# A minibinder against a toluene ortho-monooxygenase subunit

The target was a toluene ortho-monooxygenase subunit.

Target sequence: MSSTVFLALQANDDTRHVIDAIMADNPAASLDPQPAMVRITAPGTLVVRRETIEELIGRDFDLQELHVNMISLSGRVDETDDIFTLSWDR

Starting binder sequence: SEEREFLRRFIAAMREIIRAMEEEGDTFRVFLREFNEKVSKPAAELGVPDEFVGDFMELFAELRVRGLSPKEAARELLEEARRKLREAP

All the structures and binding effects described here were predicted by computation, and none was measured.

## Helices 2 and 3 against the target's strands

The first variant, Leu32→Asn in the binder's helix 2, left predicted affinity about where it was. Leucine had rested against target Leu73 and Val77, a hydrophobic pair of strand residues. The polar asparagine only grazed these and target His67. Elsewhere, binder Asp50 lost its salt bridge to target Arg76, and binder Met57 came away from target Leu73. The contacts did not explain why these losses cost so little. The starting design remained the baseline, the best design so far and the one on which the next mutation was made.

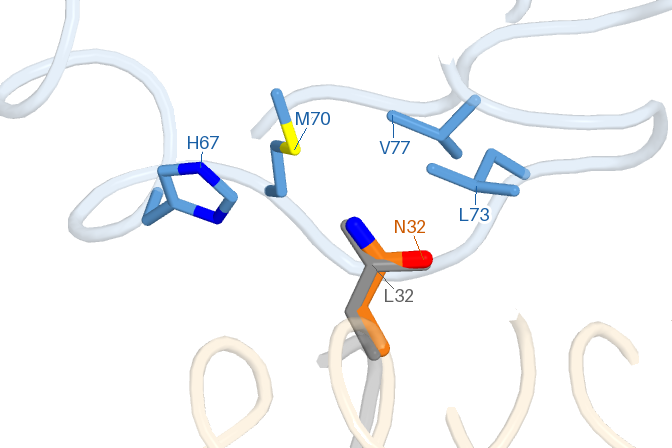
Leu32→Asn, with the old side chain in gray, the new one in orange, and target His67, Met70, Leu73 and Val77 in blue. Only one of the repeated predictions is pictured each time, with dashes for its possible hydrogen bonds; only those that persist from model to model count as bonds in the text.

With Arg64→Tyr, in helix 3, predicted affinity fell steeply. The arginine had lain along target Ile71 and donated a hydrogen bond to its backbone. Arginine suits such a site because its flexible hydrocarbon stem can cover a nonpolar side chain while its tip reaches a carbonyl oxygen. A rigid phenol ring probably could not do both, and the variant could not be placed on the target with any confidence.

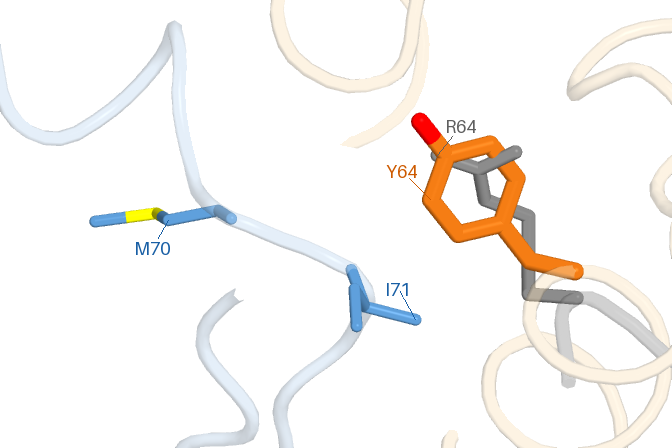
Arg64→Tyr near target Met70 and Ile71, with the variant laid onto the earlier design's pose.

Glu58→Leu, also in helix 3, gave a better predicted binder. Glutamate had touched target Phe6 and formed a salt bridge with target Arg39; leucine gave up the bridge and kept the contact with the ring. Binder Met57 also picked up target Gly75 and Trp88, while binder Asn36 lost its hydrogen bond to the backbone of target Val77. A plausible reading is that a hydrocarbon neighbor suited Phe6 better than a carboxylate, which is costly to strip of water even when paired with a positive charge. Leu58 was carried forward into the new baseline.

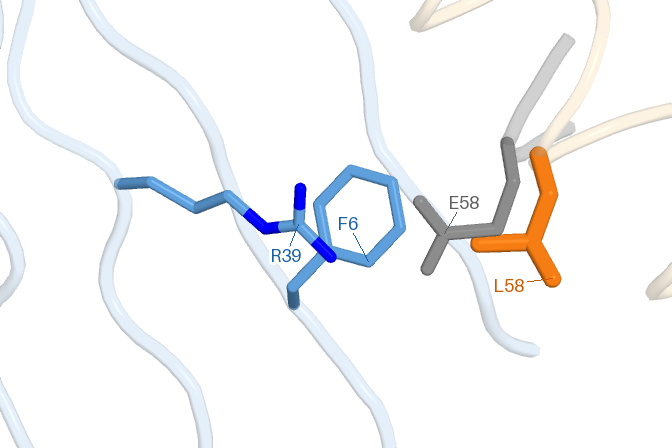
Glu58→Leu beside target Phe6 and Arg39.

## Helix 3 beside target Ile71 and Phe6

On the Leu58 baseline, Arg64→Trp made a far poorer predicted binder. No reliable complex emerged to show what became of the arginine's hold on target Ile71. Tryptophan can donate a hydrogen bond, but its donor is fixed in a broad ring system and may have been unable to reach the same backbone oxygen.

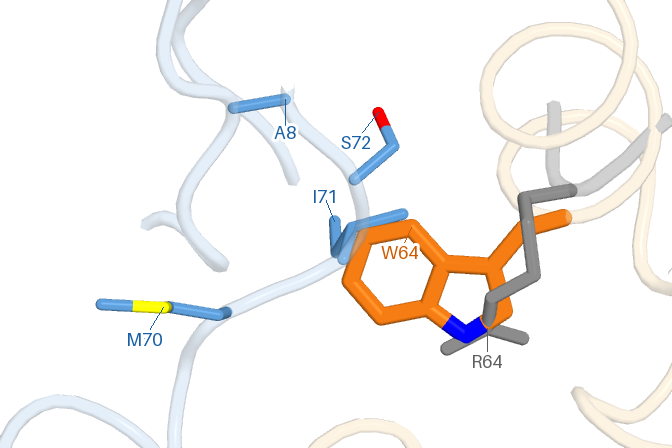
Arg64→Trp superimposed on the earlier design's pose, with target Ala8, Met70, Ile71 and Ser72.

Predicted affinity also fell sharply with Arg64→Pro, and the binding mode became uncertain. Proline has no side-chain donor to offer the backbone of target Ile71. It also lacks the amide hydrogen that a helix uses for its own hydrogen bonding, so it may have distorted helix 3 as well.

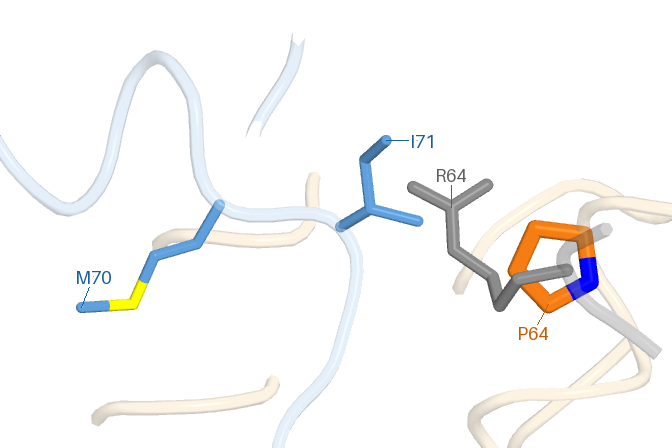
Arg64→Pro next to target Met70 and Ile71.

Ala61→Pro, about a turn earlier in the same helix, produced a much poorer predicted binder. The alanine's methyl group had sat against target Phe6, which suggests that the helix ran close to the target here. The variant had no trustworthy docked arrangement. Although proline is small and nonpolar, a kink at this point could have displaced the contacts on either side.

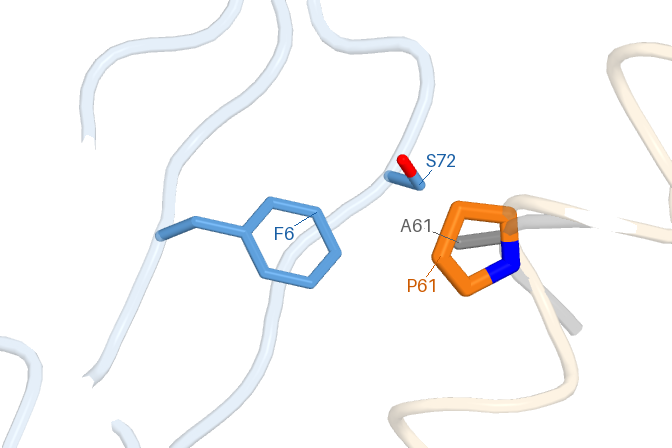
Ala61→Pro with target Phe6 and Ser72.

Arg64→Val brought another large fall in predicted affinity, with no dependable placement on the target. Valine is a reasonable chemical partner for target Ile71, but it is much shorter than arginine and its side chain cannot form a hydrogen bond. Its branching close to the backbone also sits poorly in helices.

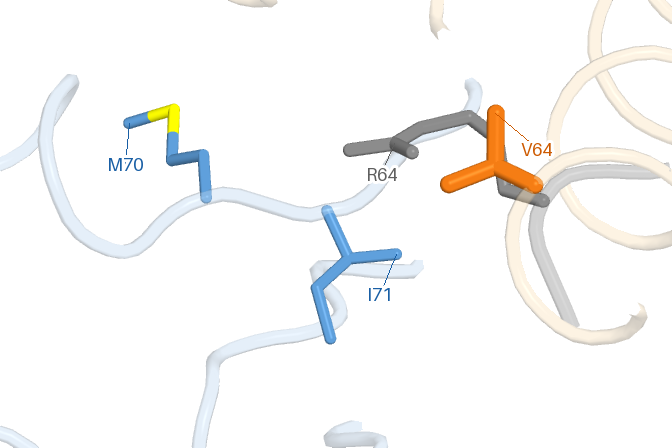
Arg64→Val overlaid on the earlier design's pose beside target Met70 and Ile71.

The Arg64→Phe variant was likewise a far poorer predicted binder. Phenylalanine offered hydrophobic surface but no donor for the backbone of target Ile71, and the complex was again too uncertain to read. Since aromatic, branched and cyclic replacements all fared badly, the likeliest inference is that this site depended on arginine's combination of reach, flexibility and a charged, hydrogen-bonding tip. The baseline kept both Arg64 and Ala61.

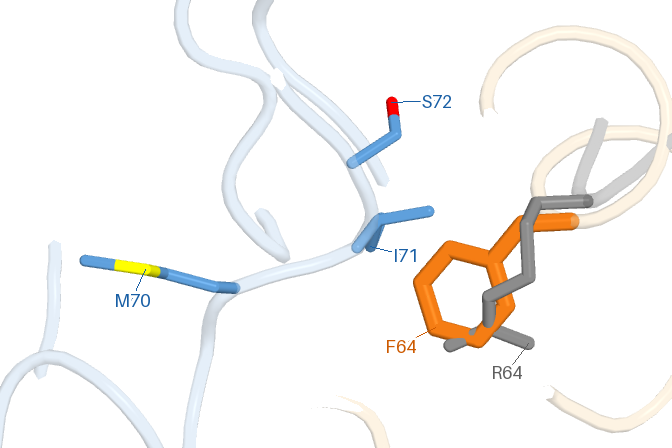
Arg64→Phe placed on the earlier design's pose, with target Met70, Ile71 and Ser72.

## Position 45 and the middle of helix 3

Glu45→Asp, in helix 2, made no real difference to predicted affinity. Neither residue held a persistent contact with the target. The mutation kept the negative charge and shortened the side chain by one carbon, so there was probably little for the interface to register. It was not carried forward.

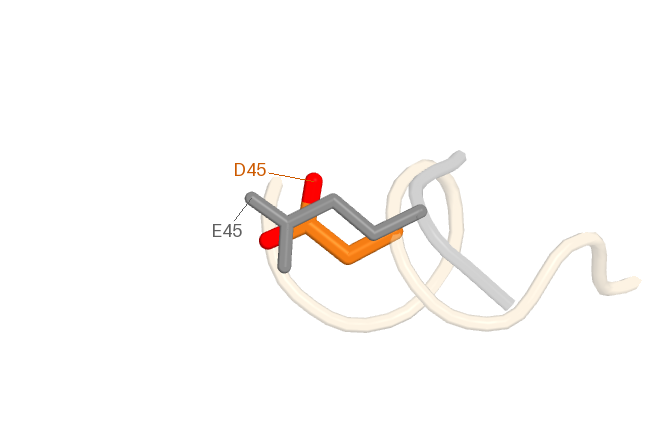
Glu45→Asp, with no target residue near enough to be drawn.

When Met57→Phe was introduced in helix 3, predicted affinity fell a long way. In the baseline, methionine had spread across target Leu73, Ser74, Gly75 and Trp88. Its unbranched chain can bend to follow an uneven surface, which a flat ring cannot. That may account for the result, although the variant gave no convincing complex in which to check.

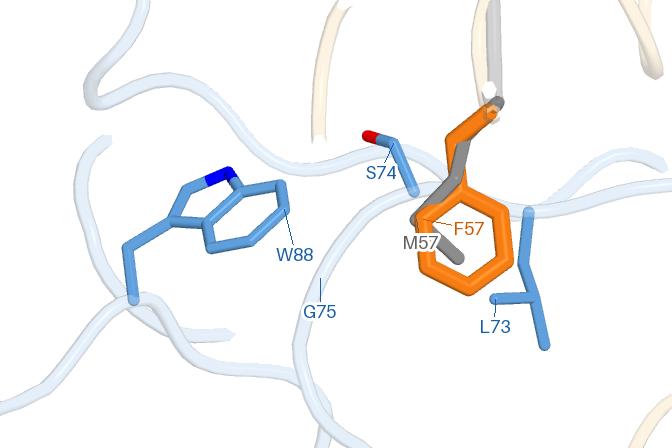
Met57→Phe among target Leu73, Ser74, Gly75 and Trp88.

Met57→Trp made a much poorer predicted binder too. Here the contacts could be read: tryptophan still lay against target Leu73 and Ser74 but no longer met Gly75 or Trp88. The larger side chain thus engaged less of the patch. Both aromatic results suggested that shape and flexibility mattered more here than hydrophobic bulk, and Met57 stayed.

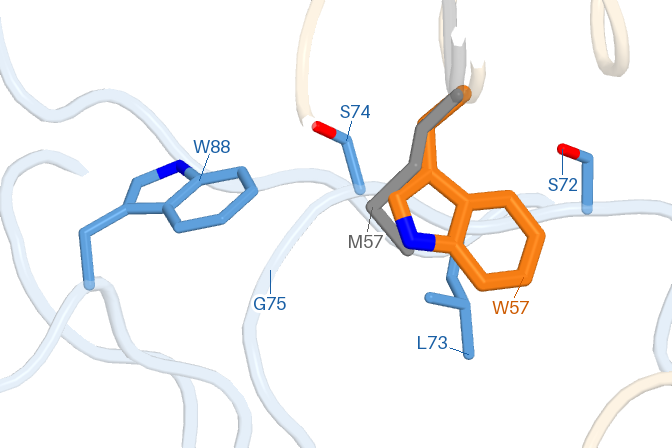
Met57→Trp with target Ser72, Leu73, Ser74, Gly75 and Trp88.

Predicted affinity fell with Phe60→Glu, a turn farther along helix 3, though less severely. The phenyl ring had covered target Ser72, which glutamate scarcely reached, and binder Arg64 stopped packing against target Ile71. The ring may have helped to position that arginine, whereas a carboxylate would favor water and might draw it aside. The baseline was unchanged.

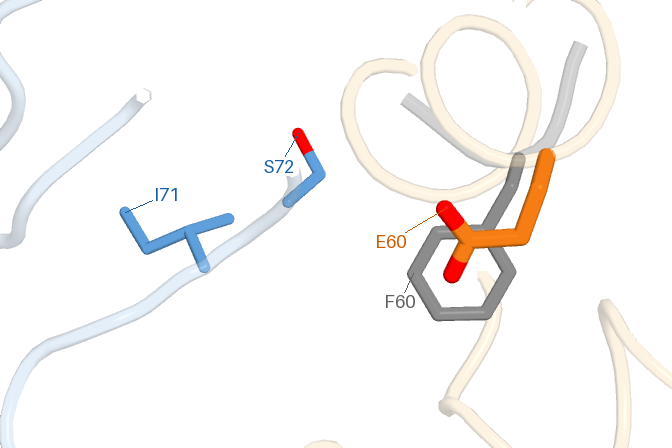
Phe60→Glu beside target Ile71 and Ser72.

Ala61→Ile resulted in a far poorer predicted binder. Alanine had fitted against target Phe6, but with isoleucine the binder had no well-defined position on the target. The branched side chain was probably too large for the gap between helix and strands. Together with the proline result, this pointed to a need for a small residue that favors a helix.

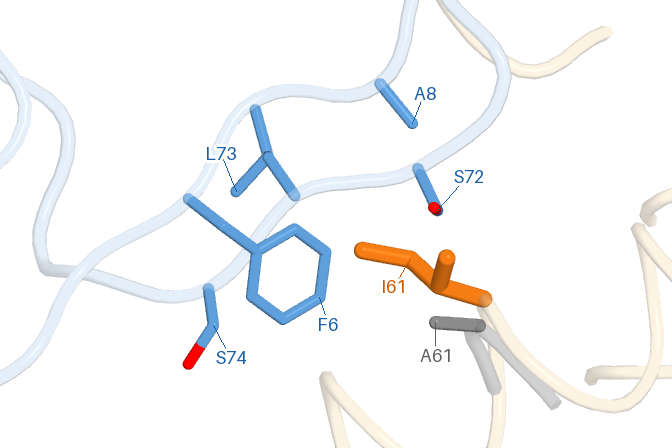
Ala61→Ile laid onto the earlier design's pose, with target Phe6, Ala8, Ser72, Leu73 and Ser74.

## Around target Val77 and Trp88

With Leu32→Gln in helix 2, predicted affinity rose. In the Leu58 baseline, Leu32 had touched only target Leu73, whereas glutamine reached both Leu73 and Val77. Along the same helix, binder Asn36 recovered its hydrogen bond to the backbone of target Val77, and binder Ser40 came against target Arg76.

Polarity alone seemed an unlikely explanation, because asparagine carries the same amide and had brought no gain. Glutamine's extra methylene may have let it pack while leaving the amide room to stay solvated, although the two mutations were made on different baselines. Gln32 joined Leu58 in the baseline.

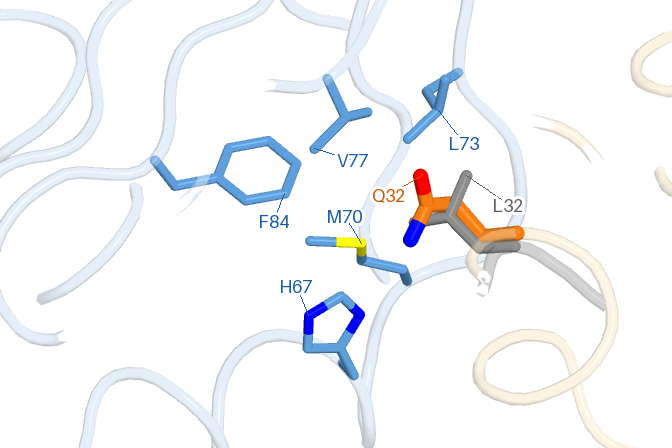
Leu32→Gln with target His67, Met70, Leu73, Val77 and Phe84.

Asp50→Ser, early in helix 3, yielded a better predicted binder. Aspartate had formed a salt bridge with target Arg76 and leaned on target Trp88. Serine kept Trp88, let go of Arg76 and engaged the N-terminal stretch of the target chain. Its backbone hydrogen-bonded to that of target Ser2, its hydroxyl bonded to the backbones of Ser2 and Thr4, and it lay against Ser3.

Other contacts shifted as well. Binder Arg29 gained a hydrogen bond to target Gln64, binder Ala44 reached target Trp88, and binder Ser40 left target Arg76. Binder Met57 exchanged target Gly75 and Trp88 for Phe6, so those particular contacts were evidently replaceable. A small, neutral hydroxyl probably allowed the target's backbone to approach more closely than a carboxylate had. Ser50 was carried forward with Gln32 and Leu58.

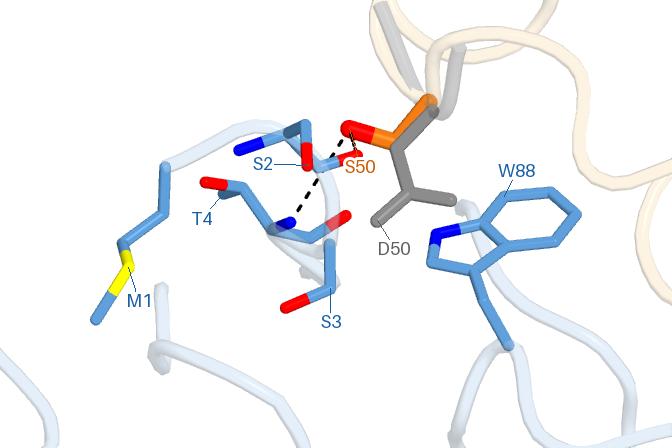
Asp50→Ser with target Met1, Ser2, Ser3, Thr4 and Trp88, the old binder laid onto the new pose.

Predicted affinity held roughly steady with Ala44→Tyr in helix 2. Alanine had touched target Arg76 and Trp88, and tyrosine extended that footprint to Ser87 and Arg90. Binder Ala43 also met target Trp88, and binder Glu45 formed a salt bridge with target Arg76. The longer set of contacts did not account for the flat result; perhaps interactions near the end of the target chain were too exposed or mobile to add much. The baseline retained Ala44.

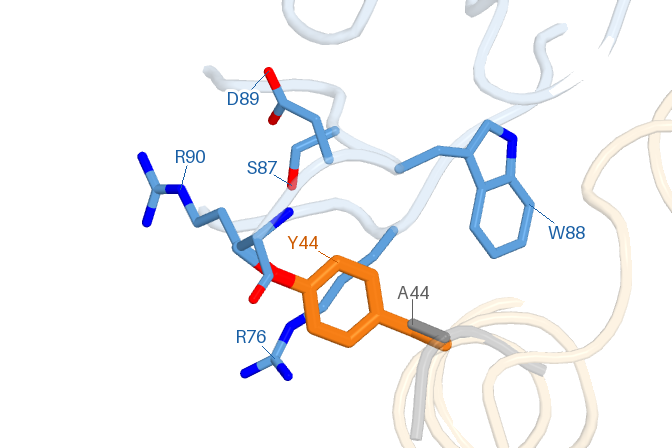
Ala44→Tyr near target Arg76, Ser87, Trp88, Asp89 and Arg90.

## Beside target Ser72 and His67

The Phe60→Met variant was about as good a predicted binder as the baseline. Methionine lay against target Ser72 just as phenylalanine had. Set beside the fall with glutamate, this suggested that the helix 3 position needed a sizeable nonpolar side chain, though not necessarily a ring. Phe60 was kept.

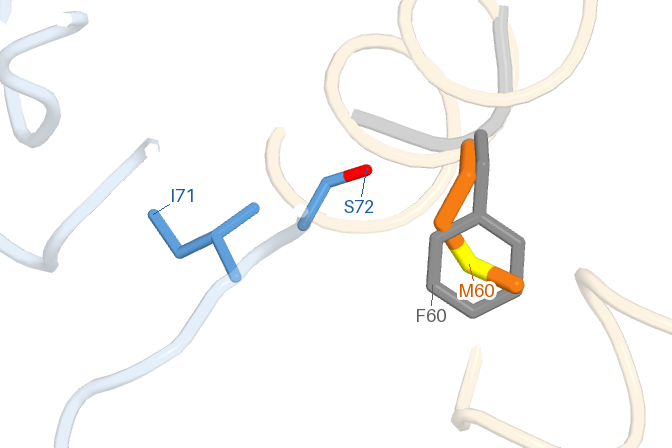
Phe60→Met next to target Ile71 and Ser72.

Arg29→Gln, in helix 2, left predicted affinity essentially unchanged. Glutamine preserved the packing against target His67 but lost arginine's hydrogen bond to target Gln64. That bond apparently contributed little, perhaps because water could readily replace it. Arg29 remained in the baseline.

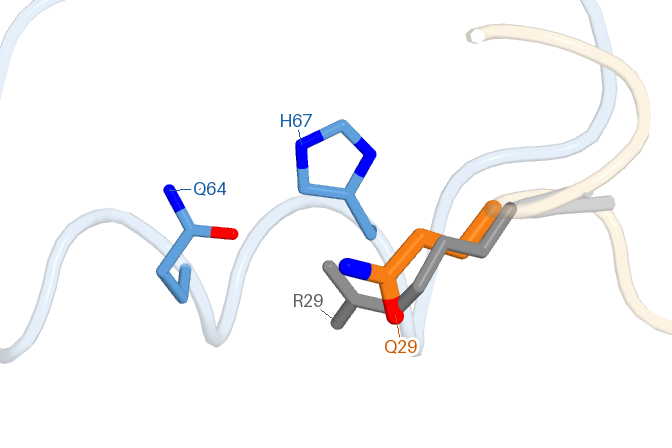
Arg29→Gln facing target Gln64 and His67.

## The interface as a whole

The best design carried Leu32→Gln + Asp50→Ser + Glu58→Leu. It was a far better predicted binder than the starting design, and its interface was modelled with confidence.

Final binder sequence: SEEREFLRRFIAAMREIIRAMEEEGDTFRVFQREFNEKVSKPAAELGVPSEFVGDFMLLFAELRVRGLSPKEAARELLEEARRKLREAP

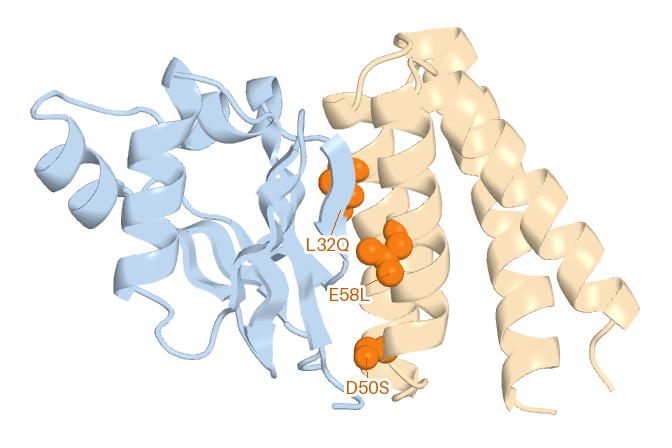
The whole final complex, with the target in pale blue, the binder in pale orange, and the side chains changed by Leu32→Gln + Asp50→Ser + Glu58→Leu as orange spheres.

The predictions favored a pair of helices laid over the target's surface from Met70 to Val77, combining close packing with hydrogen bonds to the target's backbone. Helix 3 held the most sensitive positions tested. Binder position 64 called for arginine to reach the backbone of target Ile71, position 57 for a flexible methionine against target Phe6 and Leu73, and position 61 for a small alanine. Position 60 accepted either phenylalanine or methionine over target Ser72. Leucine at position 58, beside target Phe6, and serine at position 50, beside the target's N-terminal backbone, were each preferred to an acidic residue that made a salt bridge.

On helix 2, the predictions favored glutamine at position 32 against target Leu73, while positions 29, 44 and 45 were indifferent to the mutations tried. Binder Phe28 covered target Met70 through Leu73, and binder Asn36 bonded to the backbone of target Val77. On helix 3, binder Val53 and Val65 met target Trp88 and Met37, respectively. Those four residues were never mutated, so their importance could only be inferred from the structure.

The changes to avoid, on these predictions, were proline within helix 3, aromatic rings at positions 57 and 64, a short hydrophobic residue at 64, extra bulk at 61 and a negative charge at 60.